Side-chain changes in a minibinder against a Holliday junction resolvase

The target is a Holliday junction resolvase from Gammaproteobacteria.

Target sequence: MKILGVRCSTADFSYAVLSGSGENPDVLEVNTVSMPANYSQPEKLKWQFDELQTLNRKHEISGWAIKGAEPMATKGKSYADRVELEAMVSLSAAILGHDNVVRKVKPTIAKDLGLRGKAKALVEDLDYSKIDGLDKKSDKEFEAIVVAWSCL

Starting binder sequence: HIRLRILQRQLQEREQQILQFLRNQGMAPEDLAVIEQDFEEGHAENMPAELFMNYDEDPEEESRQLRERLRQLVEEARQIGRQVHQLQQ

Folding the sequences together gives this model.
């Protein structure tokens, strides 16, 4: 089972393809793809959807995990645009006949990784040794990895 | 003991304020349930405010003020939670 974790923004999206299990995760790909300059929101939506379709076929993705904006995120235009971009993940799964798309925020990711009941800054309590170079990833790449990992 | 009961009531009040604050910010019910369960299990002192914030924060003034308010609430709950745990030992 291969899980695509996605962390969207208005400037780029970060993703991670994971397989294996929660105890033994295997990272197949991690990347950040910048959106073409000066794209309008409809153009960004189409571009991201096309990239997602390529990723879904390349890795034969069978599960999708979206890293959602945290509740304290500003609820302005950037937030609304991010949510629209996240919807392209769900649409890309539905086109393949799948509906196993989840959206998680950090408390739920921590719970599903077994970190409940301890200091819950996800960064401080996660076992970094299970994924090579995890401590070197950007914040967005880290989020894409851990949301996918929480689904294994 | 009367002091422990006072602190537990104060802690519960802060925890409910945090849950209502997060609900008002649009946190989904299933995510709120995770937070509520951790509070019921006595884990308030282990839940930093950063858990509810994006790593790449937008610096808009309204959002900054809301984040500062949540940080204060969470820190108060963490301090009370530490005192409760000390009295229970």
């Amino acid at each position: 089972m291969k899980i695509l974790g996605v962390r969207c923004s208005t400037a780029d999206f970060s993703y991670a393809v994971l397989s294996g299990s929660g105890e033994n995760p295997d990272v197949l790909e991690v990347n950040t793809v910048s959106m073409p300059a000066n794209y309008s929101q409809p153009e960004k939506l189409k571009w991201q959807f096309d990239e997602l379709q390529t990723l879904n076929r390349k890795h034969e993705i069978s599960g999708w995990a979206i890293k959602g904006a945290e509740p304290m995120a500003t609820k302005g235009k950037s937030y609304a645009d991010r949510v629209e971009l996240e919807a392209m993940v769900s649409l890309s799964a539905a086109i393949l006949g799948h509906d196993n798309v989840v959206r998680k925020v950090k408390p739920t990711i921590a719970k599903d990784l077994g970190l409940r009941g301890k200091a819950k800054a996800l960064v401080e309590d996660l076992d970094y040794s299970k994924i090579d170079g995890l401590d070197k990833k950007s914040d967005k790449e880290f989020e894409a990895i851990v949301v996918a990992w929480s689904c294994l | 003991h009367i002091r422990l009961r006072i602190l537990q009531r104060q802690l519960q009040e802060r925890e409910q304020q945090i849950l209502q604050f997060l609900r008002n910010q649009g946190m989904a019910p299933e995510d709120l349930a995770v937070i509520e369960q951790d509070f019921e299990e006595g884990h308030a002192e282990n839940m930093p405010a950063e858990l509810f914030m994006n790593y790449d924060e937008d610096p808009e003034e309204e959002s900054r003020q809301l984040r500062e308010r949540l940080r204060q609430l969470v820190e108060e709950a963490r301090q009370i939670g530490r005192q409760v745990h000390q009295l229970q030992q």

All structures and effects on binding described here are computer predictions, not laboratory measurements.

The first design makes the change P48Y in the starting binder, which serves as the template until a better design replaces it. The change is predicted to be very damaging. The binder's loop residue Pro48 rests against target Lys120 and Ala121, and with tyrosine the binder cannot be placed reliably. Proline's compact, rigid ring may help shape this loop.

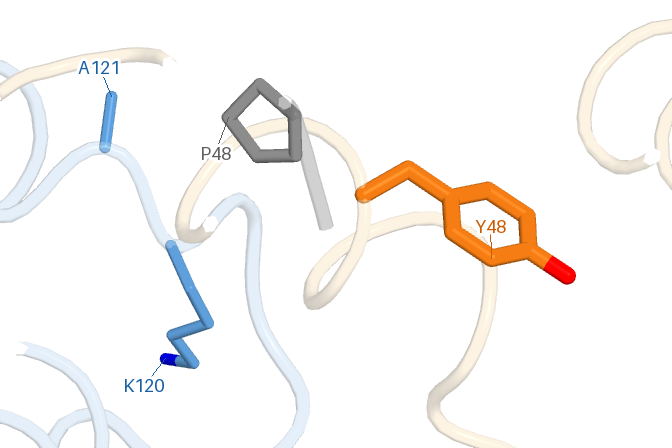
P48Y is overlaid on the template's pose near target Lys120 and Ala121, with the old side chain gray, the new one orange and target residues blue. Throughout, dashed lines are the polar contacts of just the one model drawn; some don't hold up in repeat predictions, and the text doesn't count them.

E41V/R67N is computed to be strongly unfavorable. In the template, Glu41 on helix 2 forms a salt bridge with target Arg116, and Arg67 on helix 3 lies against target Met72. The variant yields no trustworthy complex, and the effects of the two changes cannot be separated.

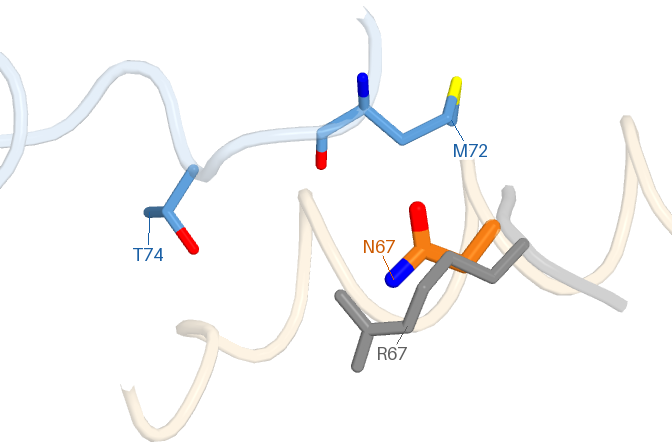
R67N is shown with target Met72 and Thr74.

E57D/D58E is predicted to boost binding. Neither loop position had a steady contact before. Now the binder's Asp57 hydrogen bonds to both the backbone and side chain of target Thr74, while Glu58 only grazes it. Binder Tyr55 loses its packing against target Lys106, Val123 and Phe142, but the new bonds plausibly outweigh that. This design becomes the template.

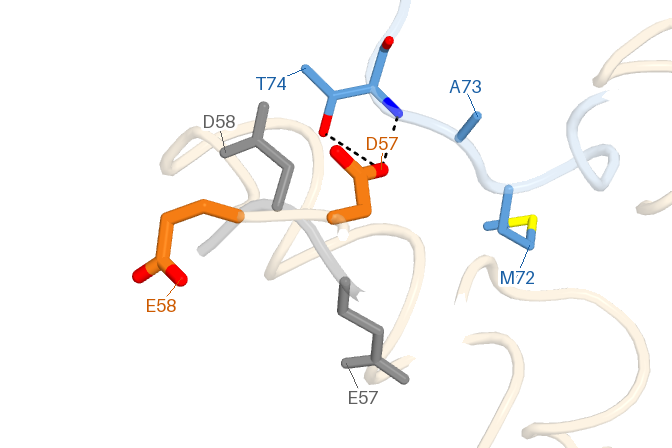
E57D/D58E is shown with target Met72, Ala73 and Thr74.

With D57V, the design underperforms in silico. Valine's side chain cannot hydrogen bond, and the link to target Thr74 disappears. Binder Phe52 also loses its contact with target Pro71 and its backbone bond to Met72, suggesting that the aspartate helps seat the neighboring loop.

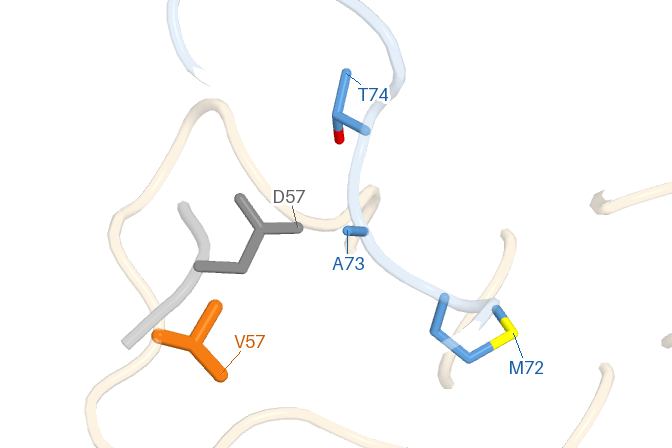
D57V is shown with target Met72, Ala73 and Thr74.

E41Q is predicted to be tolerated, with about the same result as the template, which is kept. The neutral glutamine gives up the salt bridge to target Arg116, so that bridge appears dispensable, perhaps because binder Asp38 also pairs with the arginine.

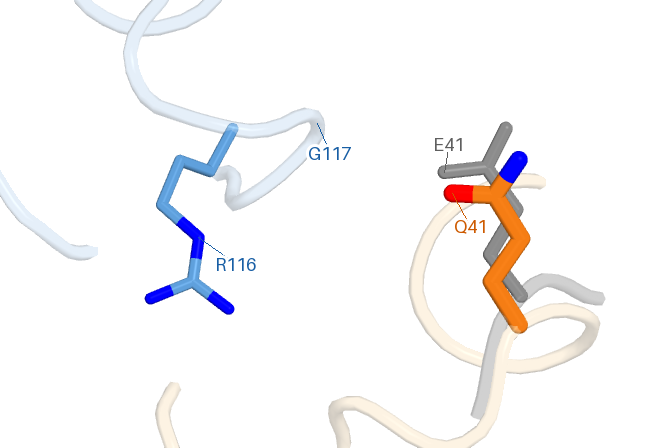
E41Q is shown with target Arg116 and Gly117.

The design carrying F21I/I35V/L51I is much more likely to bind, by the model, and becomes the template. Ile21 on binder helix 1 still meets target Met72, and Val35 on helix 2 still meets target Pro107. In the binder's loop, Ile51 keeps leucine's contacts with target Lys106, Pro107 and Ala119 and adds Val123. Elsewhere, binder Met27, Asp57 and Leu66 gain packing against target Pro107, Thr74 and Met72, respectively, while the losses include binder Glu41's salt bridge. The reshaped hydrophobic side chains may let the surfaces fit more closely, though no single change can take the credit.

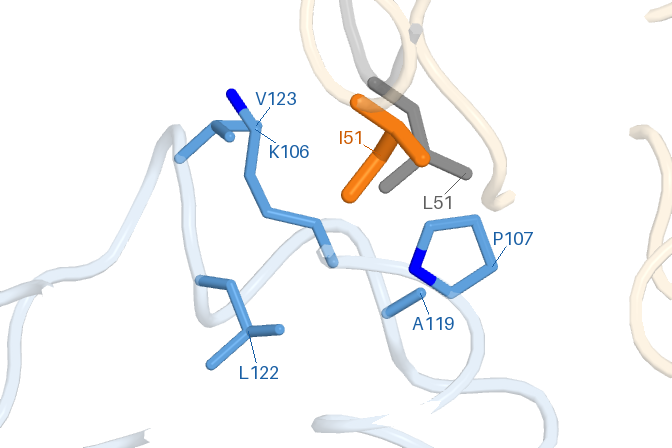
L51I is shown with target Lys106, Pro107, Ala119, Leu122 and Val123.

D38Y is predicted to diminish binding sharply. Asp38 on binder helix 2 lies against target Arg116 and forms a salt bridge with it, whereas the tyrosine variant finds no convincing placement. The lost charge, the added bulk or both could be responsible.

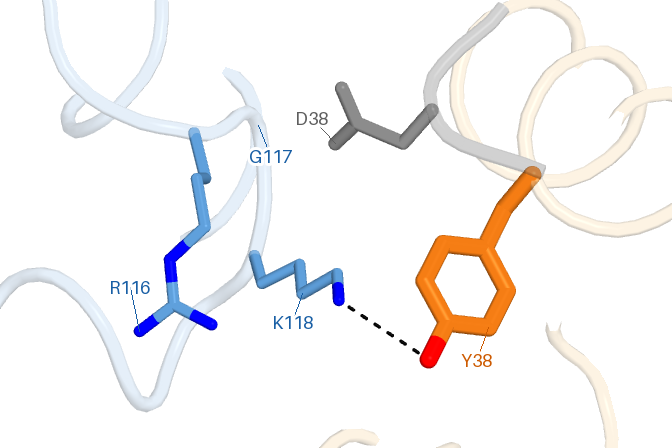
D38Y is shown with target Arg116, Gly117 and Lys118.

E60T is computed to be favorable and joins the template. Both the old and new loop residues only brush target Thr74, so their own contacts do not explain the gain. The effect may be indirect, since binder Ser63 gains a hydrogen bond to that threonine and binder Pro48 now reaches target Val123.

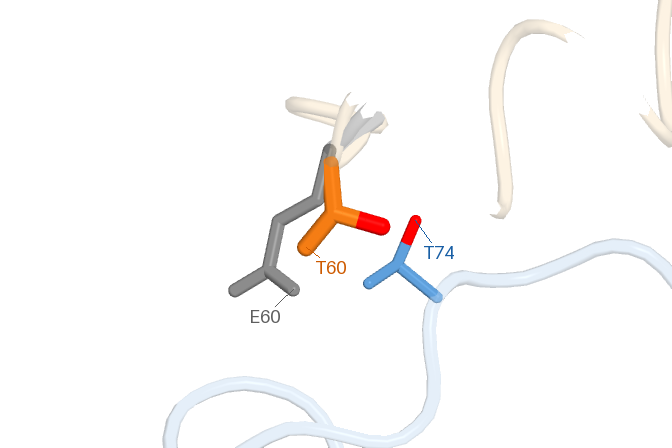
E60T is shown with target Thr74.

R78N makes the design less likely to bind, by the model. Arg78 on binder helix 3 forms a salt bridge with target Glu124, despite sitting near the like charge of target Lys120. Asparagine holds neither, and the binder also loses Asp38's bridge to target Arg116 and Asn46's backbone bond to target Lys120. The arginine's attraction seems to be worth more than its repulsion costs.

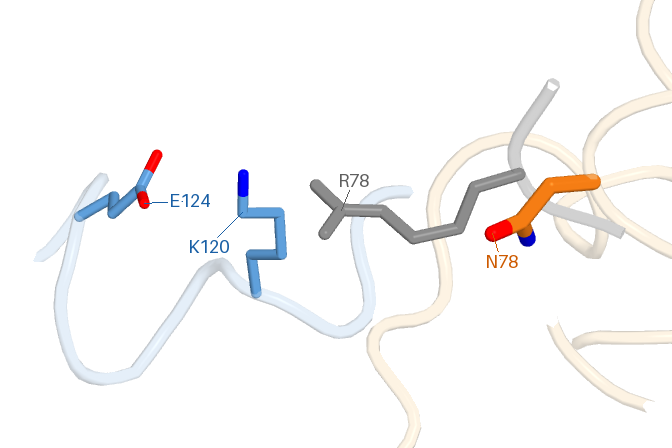
R78N is shown with target Lys120 and Glu124.

Q25G/D31H/Q37D is predicted to be severely damaging. In the template, Gln25 on helix 1 covers target Pro71 and Met72. On helix 2, Asp31 touches target Val105 and hydrogen bonds to Thr108, while binder Gln37 leans on target Arg116. No reliable complex emerges for the variant. Glycine may loosen the helix and histidine may spoil the hydrogen bond, but neither is tested alone.

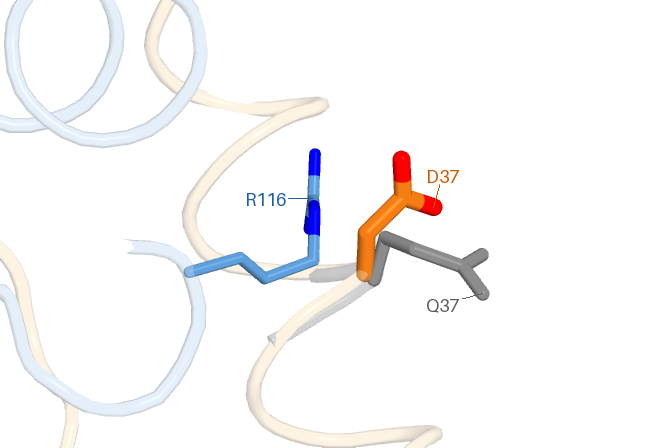
Q37D is overlaid on the template's pose beside target Arg116.

The Q25Y/E41W/D57E design underperforms by a wide margin in silico. Binder Tyr25 keeps target Met72 but loses Pro71 and the backbone bond to Lys75. At binder position 41, already peripheral, tryptophan finds no steady partner. Binder Glu57, a carbon longer than aspartate, loses the hydrogen bonds to target Thr74, which suggests that length matters there even when charge is preserved.

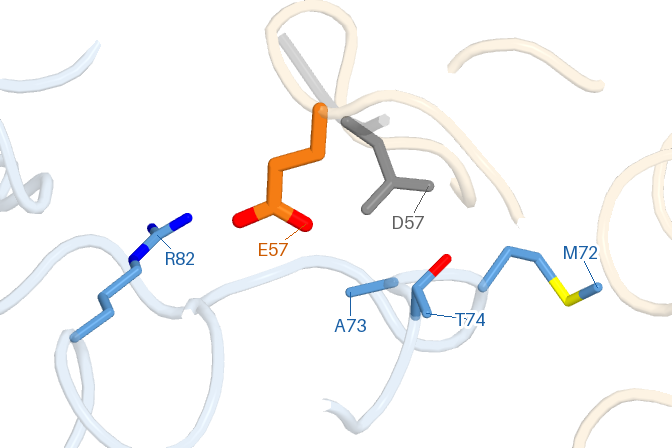
D57E is shown with target Met72, Ala73, Thr74 and Arg82.

N46E/P48N/M53F, all in the binder's loop, is computed to be highly unfavorable. Glu46 gains a salt bridge to target Lys118 but gives up asparagine's hydrogen bonds to the backbone of target Gly117 and Lys120. Binder Asn48 touches target Lys120 and Ala121, missing proline's contacts with Val123 and Glu124, while binder Phe53 keeps methionine's contacts. A new charge pair apparently cannot make up for the combined losses.

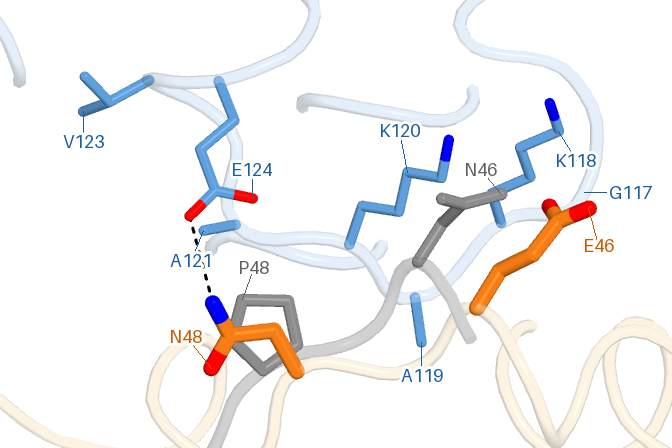
N46E/P48N is shown with target Gly117 through Ala121, Val123 and Glu124.

E50M is predicted to diminish binding. This loop position keeps its backbone hydrogen bond to target Lys106, but methionine, although more hydrophobic, loses glutamate's contact with target Val123. Binder Pro48 also slips off target Val123 and Glu124, hinting at a shift in the loop.

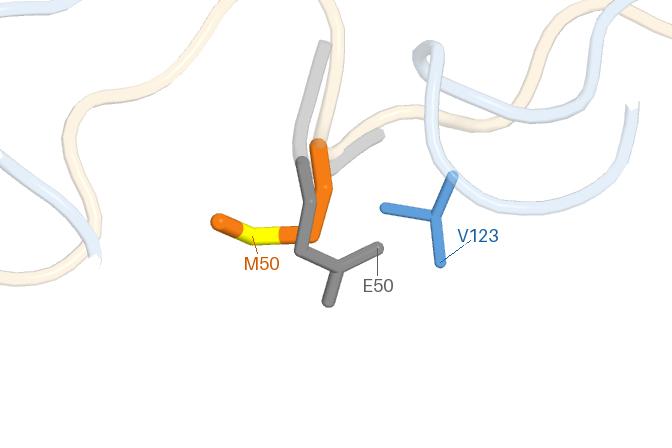
E50M is shown with target Val123.

By the model, the Y55I design is less likely to bind. Tyr55 in the binder's loop spans target Asp139 and Lys140 and hydrogen bonds to the lysine's backbone. Isoleucine retains only the contact with Asp139, probably because it lacks tyrosine's reach and hydroxyl group.

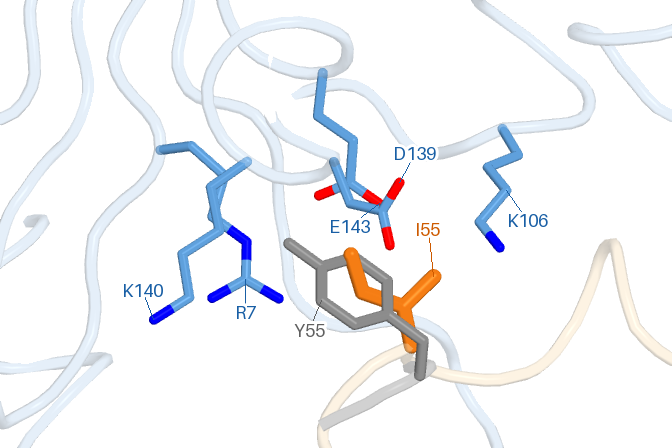
Y55I is shown with target Arg7, Lys106, Asp139, Lys140 and Glu143.

Q37E/P48N is computed to be unfavorable. Binder Glu37 and Glu41 both gain salt bridges to target Arg116. However, binder Asn48 only skims target Lys120, where proline also engaged Val123 and Glu124, and binder Asn46 loses its bond to target Gly117. Again, added charge pairs do not seem to compensate for a disturbed loop.

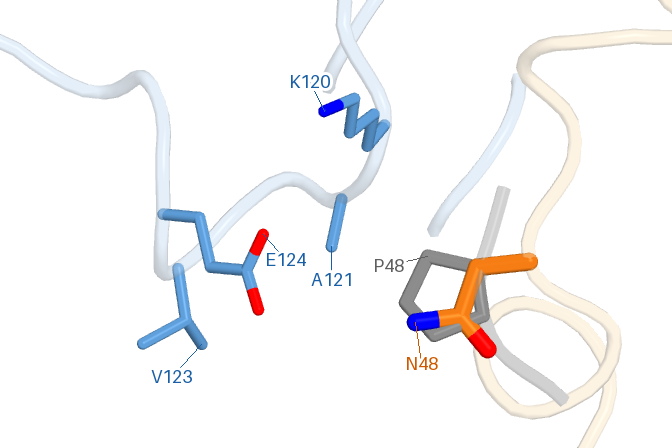
P48N is shown with target Lys120, Ala121, Val123 and Glu124.

P48Y/F52V/L70S is predicted to be very damaging. Besides replacing the loop proline, it shrinks binder Phe52, which sits against target Pro107, and puts a small polar residue in place of Leu70 on helix 3, which touches target Met72. The variant's placement is too uncertain to interpret. Since P48Y alone fared very poorly in the starting binder, the cost of the other changes is unclear.

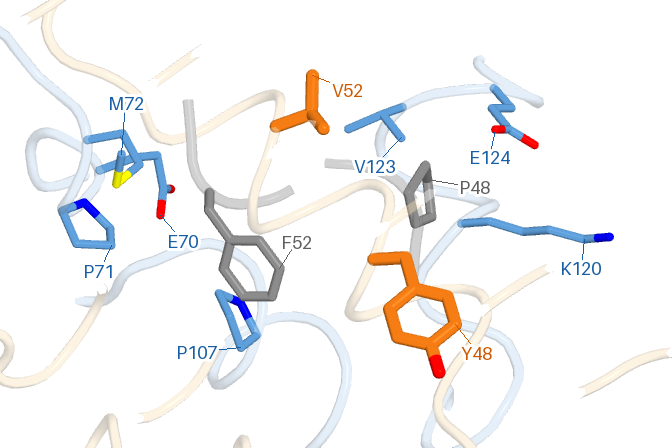
P48Y/F52V is overlaid on the template's pose near target Glu70, Pro71, Met72, Pro107, Lys120, Val123 and Glu124.

In silico, Q37M/T60F greatly underperforms. Binder Met37 lies against target Arg116 as glutamine did, and binder Phe60 loses only a glancing contact with target Thr74. These local differences hardly explain so large a drop. A rearranged loop might, as binder Pro48 leaves target Val123 and Glu124 and binder Tyr55 loses its bond to target Lys140.

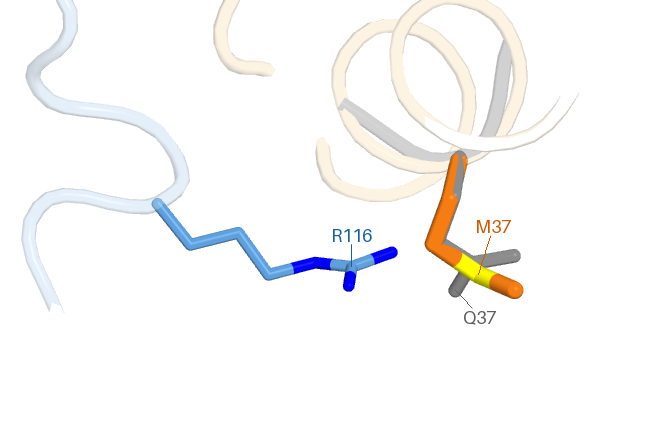
Q37M is shown with target Arg116.

L22F/Q37M/R67Y is predicted to diminish binding greatly. In the template, Leu22 on helix 1 meets target Pro71, Gln37 meets target Arg116, and Arg67 meets target Met72. The variant has no dependable bound arrangement. The new aromatic rings may crowd the target's Pro71 and Met72, although a cost from Q37M cannot be excluded.

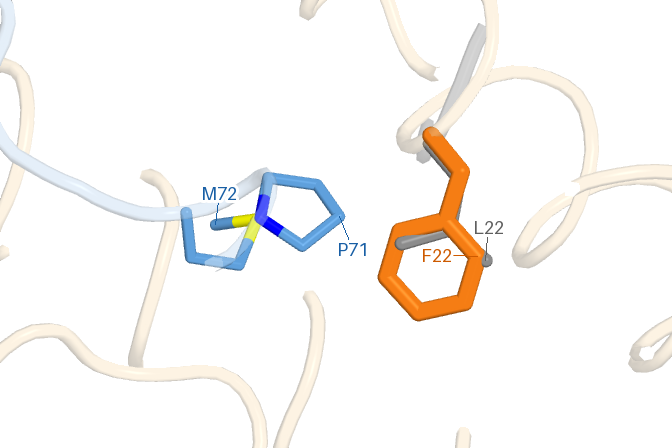
L22F is shown with target Pro71 and Met72.

The best design overall carries F21I/I35V/L51I/E57D/D58E/E60T. Its interface is modelled with confidence, and it far outperforms the starting binder in silico.

Final binder sequence: HIRLRILQRQLQEREQQILQILRNQGMAPEDLAVVEQDFEEGHAENMPAEIFMNYDDEPTEESRQLRERLRQLVEEARQIGRQVHQLQQ

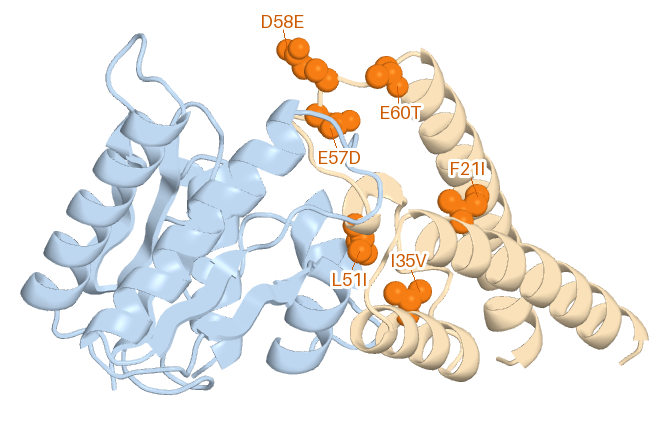
The whole final complex is shown with the target pale blue, the binder pale orange and the side chains that differ from the start as orange spheres.

Against this target, the predictions favor closely fitted hydrophobic packing around its Pro71, Met72, Pro107 and Val123. The binder supplies this with branched aliphatic side chains at positions 21, 35 and 51, favored as a set, alongside Leu22, Met27, Phe52, Leu66 and Leu70. In the binder's loop, the predictions favor a rigid proline at 48, glutamate at 50, a tyrosine at 55 that reaches the backbone of target Lys140, and a short aspartate at 57 that bonds to target Thr74. Binder Asn46 adds bonds to the target's backbone, and threonine is preferred to glutamate at binder position 60.

Among the charge pairs, the predictions favor an acidic residue at binder position 38 facing target Arg116 and a long basic one at 78 facing target Glu124, while the charge at binder position 41 appears optional. They argue against tyrosine at binder positions 38 and 48, against aliphatic replacements at 50, 55 and 57, and against gaining extra salt bridges at the expense of the loop's packing and hydrogen bonds.